Q: What chemical problem does this binding site pose? The target is the TfoX N-terminal domain-containing protein from Methanobacterium, and the binder is a minibinder of 72 residues.
Target sequence: MKYYDEIISGKLRLQLEKEIMDWPDVSTKKMFGCPCYMVDEKIFVFLVTNGIVITQLKPDELKGLQKLTNTLYFQAGKRTVKKWTKITVTSEAELMQLLPYIKMSYNSLMGD
Starting binder sequence: MSREEVVAEAYRVLKKAVEEENRELAVRVARILRENGMTLDEFEEGLSDSAKQVLYIGYQELDEIEDELDAQ

This is the structural model for those sequences.
């Protein structure tokens, strides 16, 4: 798939789902092959090949993530989507480091 | 087309692109907006996250098409 390759990122997907699918009210669907994880039809994280996009971080949470690892703002062509943060993730260990930030994004949808 | 007509048409095509997961329709939305001088920021307000994903894919692929033409 152009945006998500299960052969390359399937192990990452399985680990992510193991960690988050038991969280209350989480659902999943695919958009253009990208697995998306949602609460009430709002996405809090989705997968791309070799990475994740975290979508609901507050500004101070985003600054914390930027100190932890290299991040990119999501690109819609030449336009920067500043609310959506893309992080390259190629290992389960890297994913586990990011899990607190994925939880922060989820909590934003839960009213926290 | 009036601004209201552009928005209505872009929204109608976007809804169909989301329902069908149709990349060609996603590109068409981006083209409608660009040809009529509307920015992504002006149009994306109030869209669901699924609709935003589709819209962003449309802009990504439209820019790829234009970059390919410029490289010729």
């Amino acid at each position: 798939m152009k945006y998500y390759d299960e052969i390359i990122s399937g192990k990452l997907r399985l680990q992510l789902e193991k960690e988050i699918m038991d969280w209350p009210d989480v659902s999943t669907k695919k958009m253009f092959g990208c697995p998306c994880y949602m609460v009430d039809e709002k996405i809090f994280v989705f997968l791309v090949t070799n990475g994740i996009v975290i979508t609901q971080l507050k500004p101070d949470e985003l600054k914390g993530l930027q100190k932890l690892t290299n991040t990119l703002y999501f690109q819609a062509g030449k336009r920067t989507v500043k609310k959506w943060t893309k992080i390259t993730v190629t290992s389960e260990a890297e994913l586990m480091q990011l899990l607190p930030y994925i939880k922060m994004s989820y909590n934003s949808l839960m009213g926290d | 087309m009036s601004r209201e007509e552009v928005v209505a048409e872009a929204y109608r095509v976007l809804k169909k692109a989301v329902e069908e997961e149709n990349r060609e329709l996603a590109v068409r939305v981006a083209r409608i907006l660009r040809e009529n001088g509307m920015t992504l920021d002006e149009f994306e307000e109030g869209l669901s996250d699924s609709a935003k994903q589709v819209l962003y894919i449309g802009y990504q692929e439209l820019d790829e098409i234009e970059d390919e033409l410029d490289a010729q």

A: The site mixes grease with positive charge. Target residues M31, F32, I43, F46, F74, V81 and W84 offer nonpolar and aromatic surface, while target K29, K30, K42, K78 and R79 bring positive charge. A binder has to cover the first group and answer the second with acids or hydrogen bonds. The starting design does this mostly with helix 4, helped by helix 3 and a loop near position 21. Everything said here about structure and binding comes from computation, not from measurement.

Q: Start with helix 4. True or false: I57L would boost the binder's affinity for the target.

A: False; affinity is predicted to go down. In the parent, here the starting design, binder I57 rests against target Y3 and F32. With L57 the model no longer places the binder reliably, so no new contacts can be read. Both side chains are nonpolar and equal in size, so the inference is that the branched shape of isoleucine matters here. The parent is unchanged.

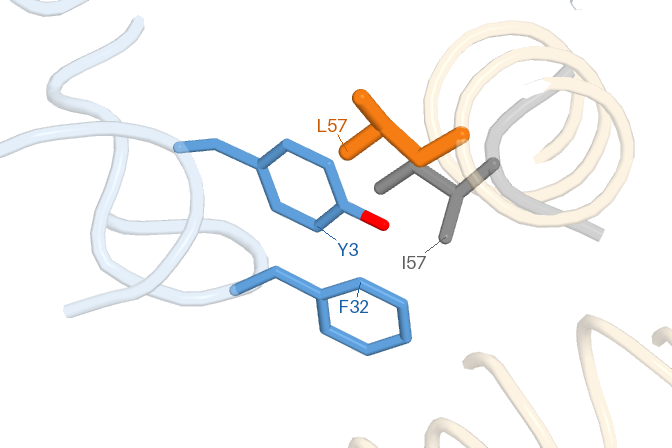
Close-up of I57L with target Y3 and F32; the old side chain is gray, the new one orange and the target's residues blue. In every panel, a dashed line is a polar contact in that particular model; some don't hold up in repeat predictions, and the text doesn't count them.

Q: Had the design carried R23K + D49N, would the binder have held onto the target more firmly?

A: No, less firmly, by prediction. Binder R23, on helix 2, lies against target F32. Binder D49, on helix 4, touches target I43 and hydrogen-bonds to its backbone and to Q56. Neither replacement has a dependable modelled position. R23K keeps its positive charge, whereas D49N gives up a negative one, a plausible cost beside a basic surface. The two are not separated, and the parent stays.

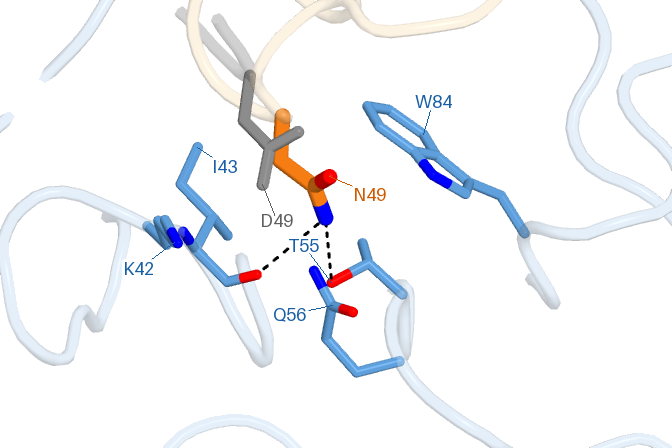
Close-up of D49N with target K42, I43, T55, Q56 and W84.

Q: Thinking about R23F + K52M for the binder. Worth it?

A: Probably not; binding is predicted to fall. Binder R23 touches target F32, and binder K52, on helix 4, touches target W84. Both substitutions put a nonpolar side chain beside an aromatic one, which sounds favorable. The model finds no trustworthy pose for the pair, though, so the contacts cannot explain the loss. The parent is still the starting design.

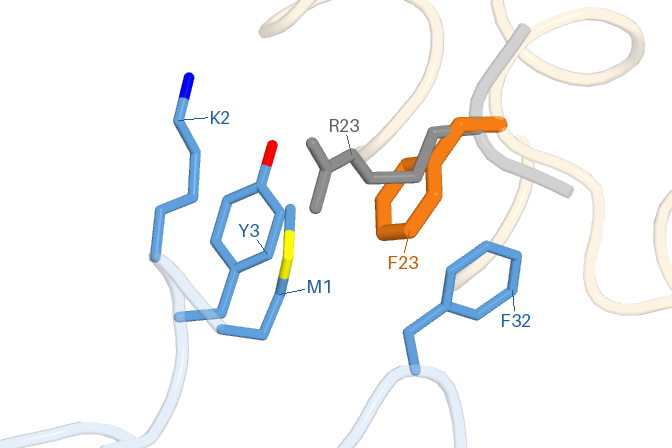
Close-up of R23F with target M1, K2, Y3 and F32.

Q: For my report I need a short answer: what is the expected effect of L40Y on binding?

A: It is expected to diminish binding. Binder L40 sits on helix 3 against target R79. Once it becomes Y40, the computed placement is no longer reliable. Tyrosine is bulkier than leucine, so a poor fit is a reasonable inference, but no contact confirms it. The parent stays.

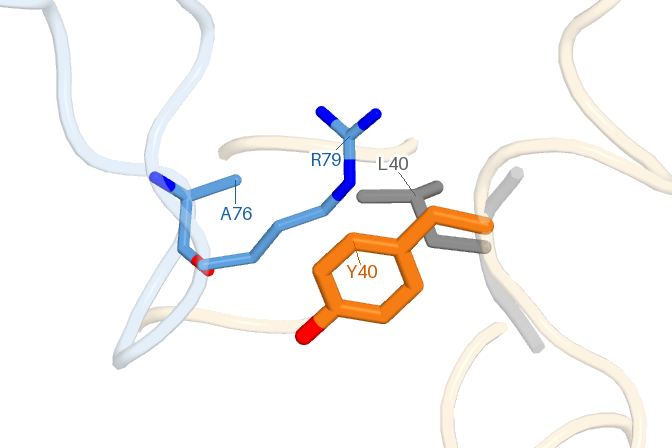
Close-up of L40Y, laid onto the earlier design's pose, with target A76 and R79.

Q: How would you characterise the impact of E21D on the bound state?

A: The bound state is predicted to be stabilised, by a plain margin. Binder E21, in the loop before helix 2, touches target M31 and F32 and hydrogen-bonds to the backbone of F32. D21 keeps that bond and the F32 contact but leaves M31. Elsewhere, binder Q60 moves from target G77 to A76 and gains a hydrogen bond to the backbone of Q75, while binder E61 reaches target Y3. The shorter acid may simply let the rest of the binder settle better. E21D is carried forward into the new parent.

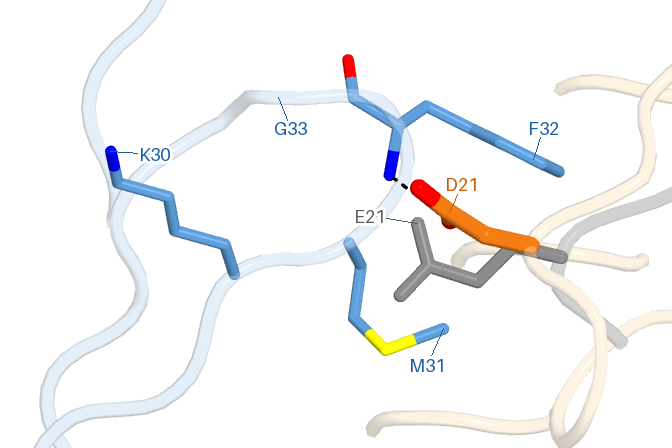
Close-up of E21D with target K30, M31, F32 and G33.

Q: Does D21F + L40E + Q60I give this binder better affinity for the target than the parent has?

A: No, far poorer affinity is predicted. In the parent, binder D21 and Q60 hydrogen-bond to the backbones of target F32 and Q75, and binder L40 touches target R79. The model cannot settle the triple variant into a reliable pose. Phenylalanine and isoleucine side chains cannot form hydrogen bonds like those, which may be part of the cost. L40E puts an acid near an arginine, yet the set still fails to hold. The parent keeps only E21D.

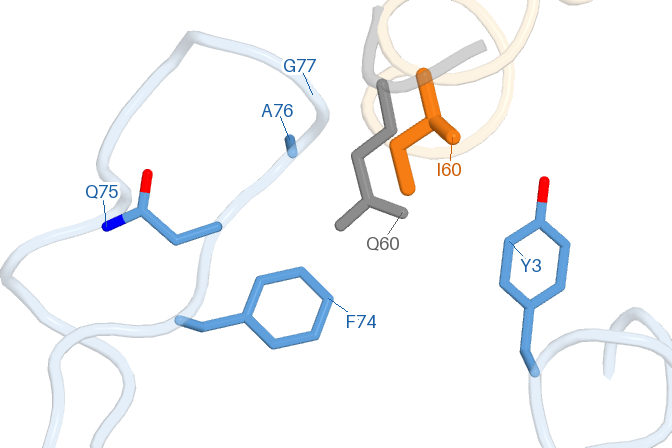
Close-up of Q60I with target Y3, F74, Q75, A76 and G77.

Q: True or false: N22D + R23V + I57L would boost the binder's affinity for the target.

A: False; affinity is predicted to go down, and by a lot. Binder N22 only grazes target F32, and D22 does the same. Binder R23 touches target K2 and F32, with its positive charge close to that of K2; V23 keeps only F32. L57 retains the contacts of I57 with target Y3 and F32. So little changes that the contacts do not explain so large a drop. The parent is unchanged.

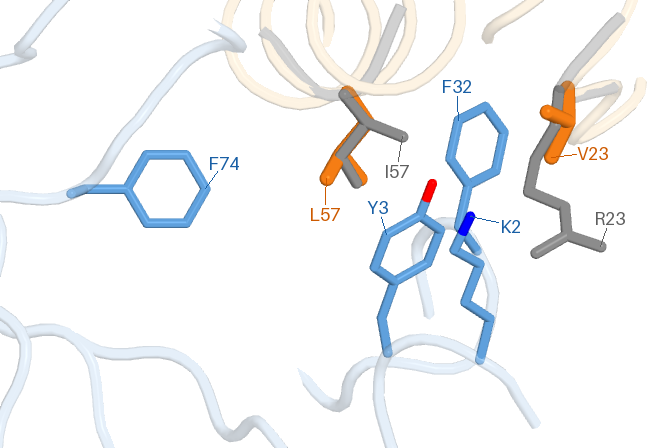
Close-up of I57L and R23V with target K2, Y3, F32 and F74.

Q: On helix 3, would the binder hold on more firmly with D41E?

A: No, less firmly, according to the prediction. Binder D41 forms a salt bridge with target R79, and E41 keeps it while also lying against that arginine. Binder D63 gains contact with target K78. Against this, binder Q60 loses both its hydrogen bond to the backbone of target Q75 and its contact with A76. That lost polar contact may outweigh the local gain. The parent keeps D41.

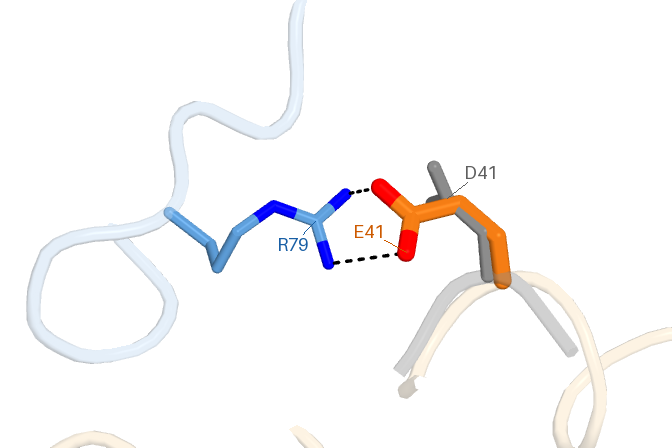
Close-up of D41E with target R79.

Q: And R23N + Q60R, is that worth it for binding?

A: Probably not; binding is predicted to fall. N23 still touches target F32 but leaves K2, which also ends the closeness of two positive charges. R60 keeps the hydrogen bond of Q60 to the backbone of target Q75 and its contact with A76, and binder D21 adds contact with target M31. Nothing in these contacts accounts for the loss. The parent stays as it was.

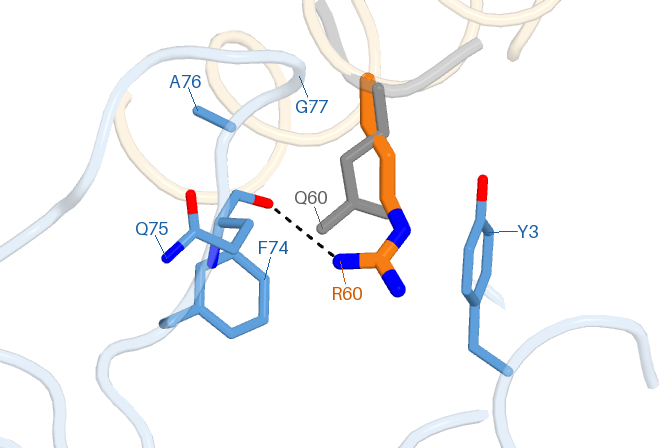
Close-up of Q60R with target Y3, F74, Q75, A76 and G77.

Q: Another short answer, please: what is the expected effect of N22Y + L40E + D49M on binding?

A: It is expected to diminish binding severely. In the parent, binder N22 grazes target F32 and L40 touches R79. Binder D49 touches target K42 and I43 and hydrogen-bonds to the backbone of I43 and to Q56. The variant has no dependable modelled pose. Methionine offers neither the charge nor the hydrogen bonds of aspartate, a likely contributor, though the three substitutions are not separated. The parent is kept.

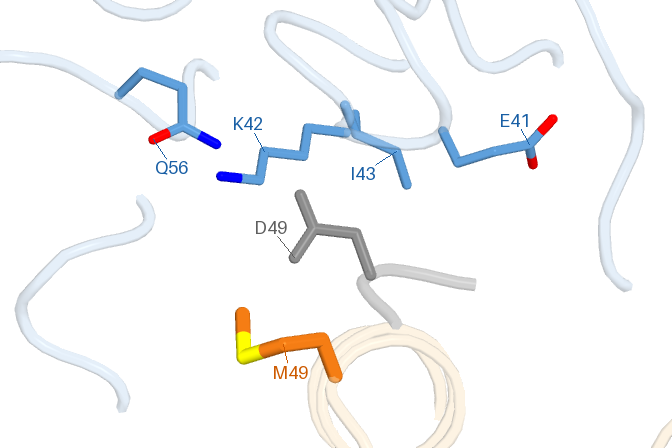
Close-up of D49M, laid onto the earlier design's pose, with target E41, K42, I43 and Q56.

Q: How does D67E affect the bound state?

A: The bound state is predicted to be essentially unaltered. Binder D67, far along helix 4, forms a salt bridge with target K78, while E67 shows no lasting contact with the target. The inference is that this one charge pair contributes little in this pose. The substitution is not carried forward.

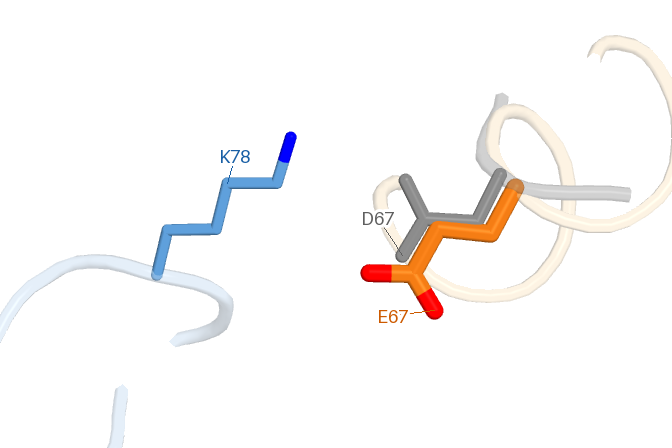
Close-up of D67E with target K78.

Q: Does D41E + G58A + Q60A give better affinity than the parent has?

A: Yes, far better affinity is predicted. E41 keeps the salt bridge with target R79. A58 touches target F32, where G58 had no steady contact. A60 gives up the bonds of Q60 near target Q75 and A76 and meets Y3 instead. The whole binder shifts: V18 on helix 1 now touches target F32 and pairs with it backbone to backbone, while binder D21 loses its hydrogen bond there and R23 moves away from K2 and F32. The added nonpolar contact of A58 may help, but the credit cannot be divided. D41E alone was predicted to weaken the earlier parent. All three join E21D in the new parent.

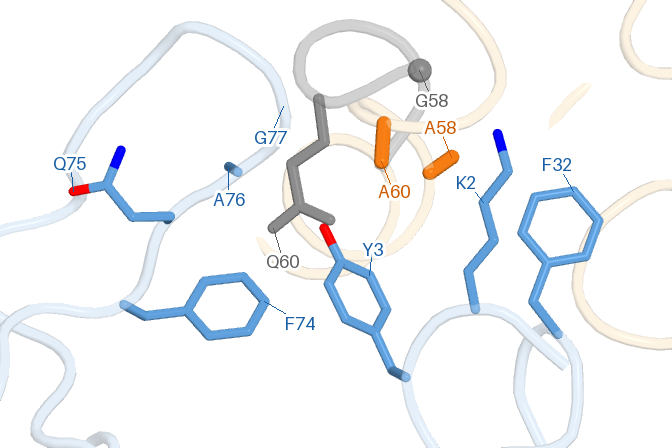
Close-up of Q60A and G58A with target K2, Y3, F32, F74, Q75, A76 and G77.

Q: True or false: D63S would boost the affinity of this new parent.

A: False; affinity is predicted to stay level. Binder D63, on helix 4, hydrogen-bonds to the backbone of target K78, touches its side chain and forms a salt bridge with R79. S63 has no steady contact. Binder E61 also loses its salt bridge with target K2, but it gains a hydrogen bond to the backbone of M1, and binder Q53 gains one to the backbone of target E41. Those new bonds may offset the lost charge pairs. The parent keeps D63.

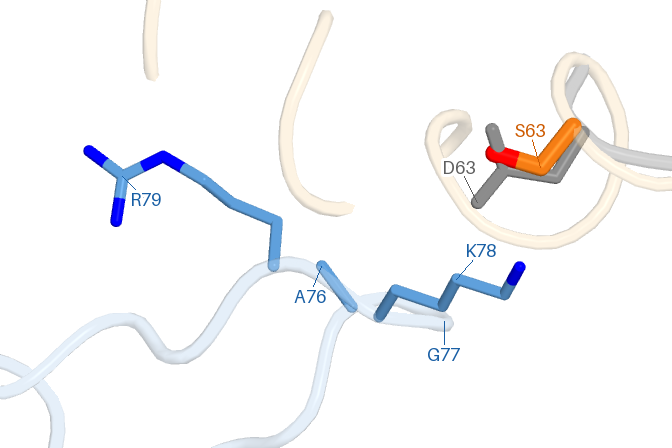
Close-up of D63S with target A76, G77, K78 and R79.

Q: Would E41L + S50L make the binder hold more firmly?

A: No, far less firmly, by prediction. Binder E41 bridges to target R79; L41 has no steady contact. Binder S50 just grazes target E41 and K42, while L50 reaches target K29, M31 and M38 and pairs with E41 backbone to backbone. The pose shifts again, and binder V18 loses its backbone pairing with target F32. An uncharged leucine cannot answer the charge of R79, which may matter more than the nonpolar contact gained at 50. The parent is unchanged.

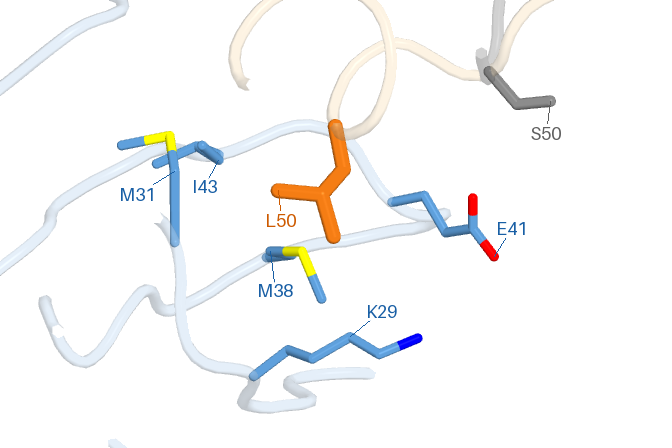
Close-up of S50L, with the old binder laid onto the new pose, and target K29, M31, M38, E41 and I43.

Q: Thinking about S50K + E61R + D63Q. Worth it?

A: Not for binding; no change is expected. K50 lies against target E41 and K42. R61 keeps the contact of E61 with target F32 but not its salt bridge with K2, since both are now positive. Q63 keeps the hydrogen bond to the backbone of target K78 but loses the bridge to R79. Binder Q53 gains a hydrogen bond to the backbone of target E41, so gains and losses may cancel. The parent stays.

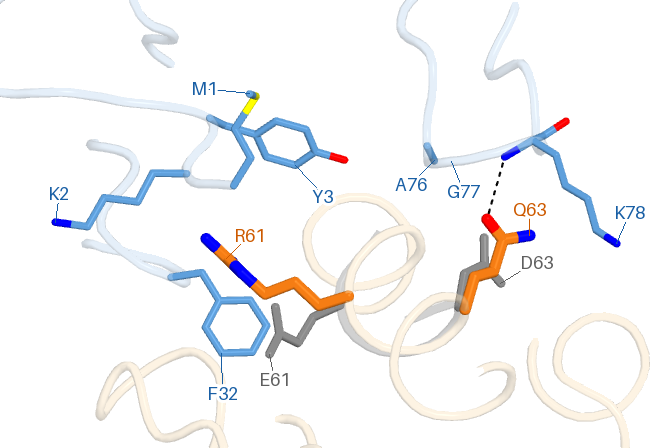
Close-up of D63Q and E61R with target M1, K2, Y3, F32, A76, G77 and K78.

Q: In brief, what is the expected effect of A60H + D67E on binding?

A: It is expected to enhance binding, by a plain margin. H60 touches target Y3, as A60 did, and E67 keeps the salt bridge of D67 with target K78. Binder K15, on helix 1, gains a salt bridge with target E41. The larger aromatic ring of histidine may suit Y3 better than a methyl group does. D67E alone made no difference in an earlier parent, but the pair is not separated here. Both substitutions are carried forward.

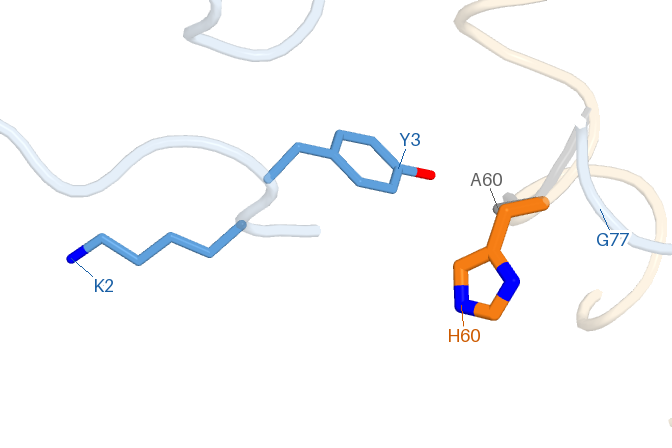
Close-up of A60H with target K2, Y3 and G77.

Q: How would you characterise the impact of I57M + A58P on the bound state?

A: The bound state is predicted to be strongly destabilised. Binder I57 touches target M31 and W84; M57 touches these plus F32, C34, C36 and F46, and its backbone bonds to Y3. P58 still meets target F32. Yet binder E41 and D63 both lose their salt bridges with target R79, and only E44 picks one up. Proline disrupts helices, so P58 in helix 4 is a plausible cause, though not an isolated one. The parent is kept.

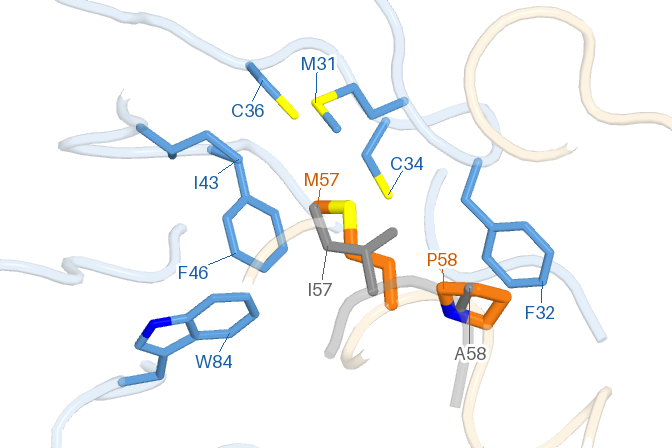
Close-up of I57M and A58P with target M31, F32, C34, C36, I43, F46 and W84.

Q: Does A26F + Y56L give better affinity than the parent has?

A: No, poorer affinity is predicted. F26, on helix 2, lies against target F32, which A26 only grazes. L56, on helix 4, keeps the contacts of Y56 with target V81 and W84 and adds A76. Meanwhile helix 1 loosens: binder K15 loses target E41, V18 loses F32 and E19 loses K29. Leucine also lacks the aromatic ring that Y56 offers W84, a possible part of the loss. The parent stands.

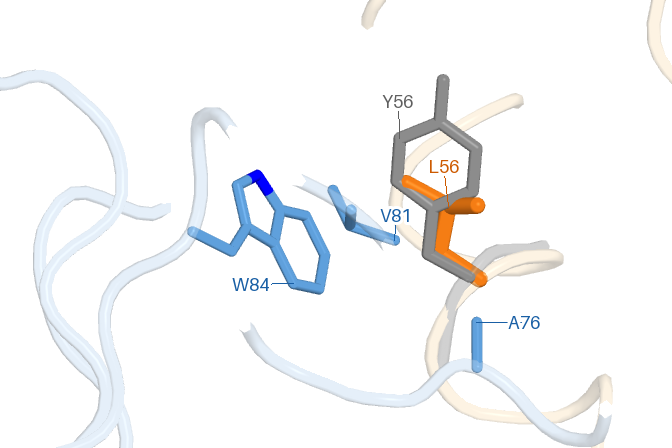
Close-up of Y56L with target A76, V81 and W84.

Q: Which design is the overall best, then?

A: It is the parent that came out of A60H + D67E. Relative to the start it carries E21D, D41E, G58A, Q60H and D67E, and its binding is predicted to be far better.
Final binder sequence: MSREEVVAEAYRVLKKAVEEDNRELAVRVARILRENGMTLEEFEEGLSDSAKQVLYIAYHELDEIEEELDAQ

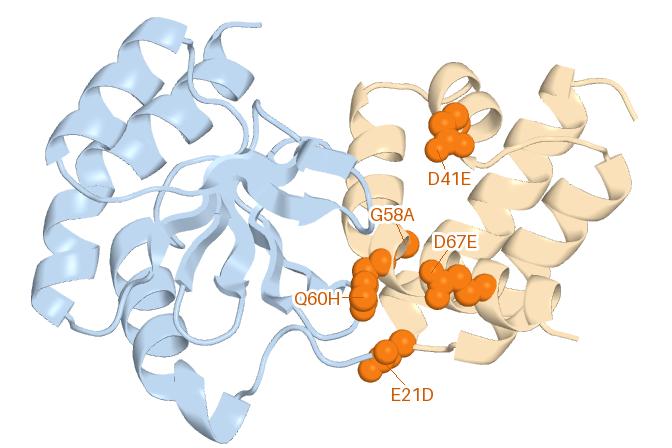
The whole final complex, with the target pale blue, the binder pale orange and the side chains that differ from the start shown as orange spheres.

Q: What does this target want from a binder?

A: The predictions favor a nonpolar and aromatic strip on helix 4, framed by acids. Isoleucine suits position 57, beside target M31 and W84: leucine alone was predicted to weaken binding, and methionine appeared only in a losing pair. Tyrosine suits 56, near target V81 and W84, though leucine was tried there only alongside A26F. Position 58 favors small alanine against target F32, and proline is best avoided. Position 60 accepts histidine or alanine near target Y3, but both arrived in groups.

For charge, keep an acid at 41 to face target R79. Either length can make the bridge, and which is better depends on the rest of the design. Aspartate at 21 is the clearest single gain. Acids at 19, 63 and 67 answer target K29, K78 and R79, but 63 and 67 look forgiving: D63S and D67E alone each left predicted binding level.

Avoid disturbing binder L40 or D49 lightly, since every change tried there was predicted to hurt, though only L40Y was tested alone. Above all, do not judge a substitution by how many neighbours it touches. M57 and L50 both gained contacts in designs predicted to bind far worse.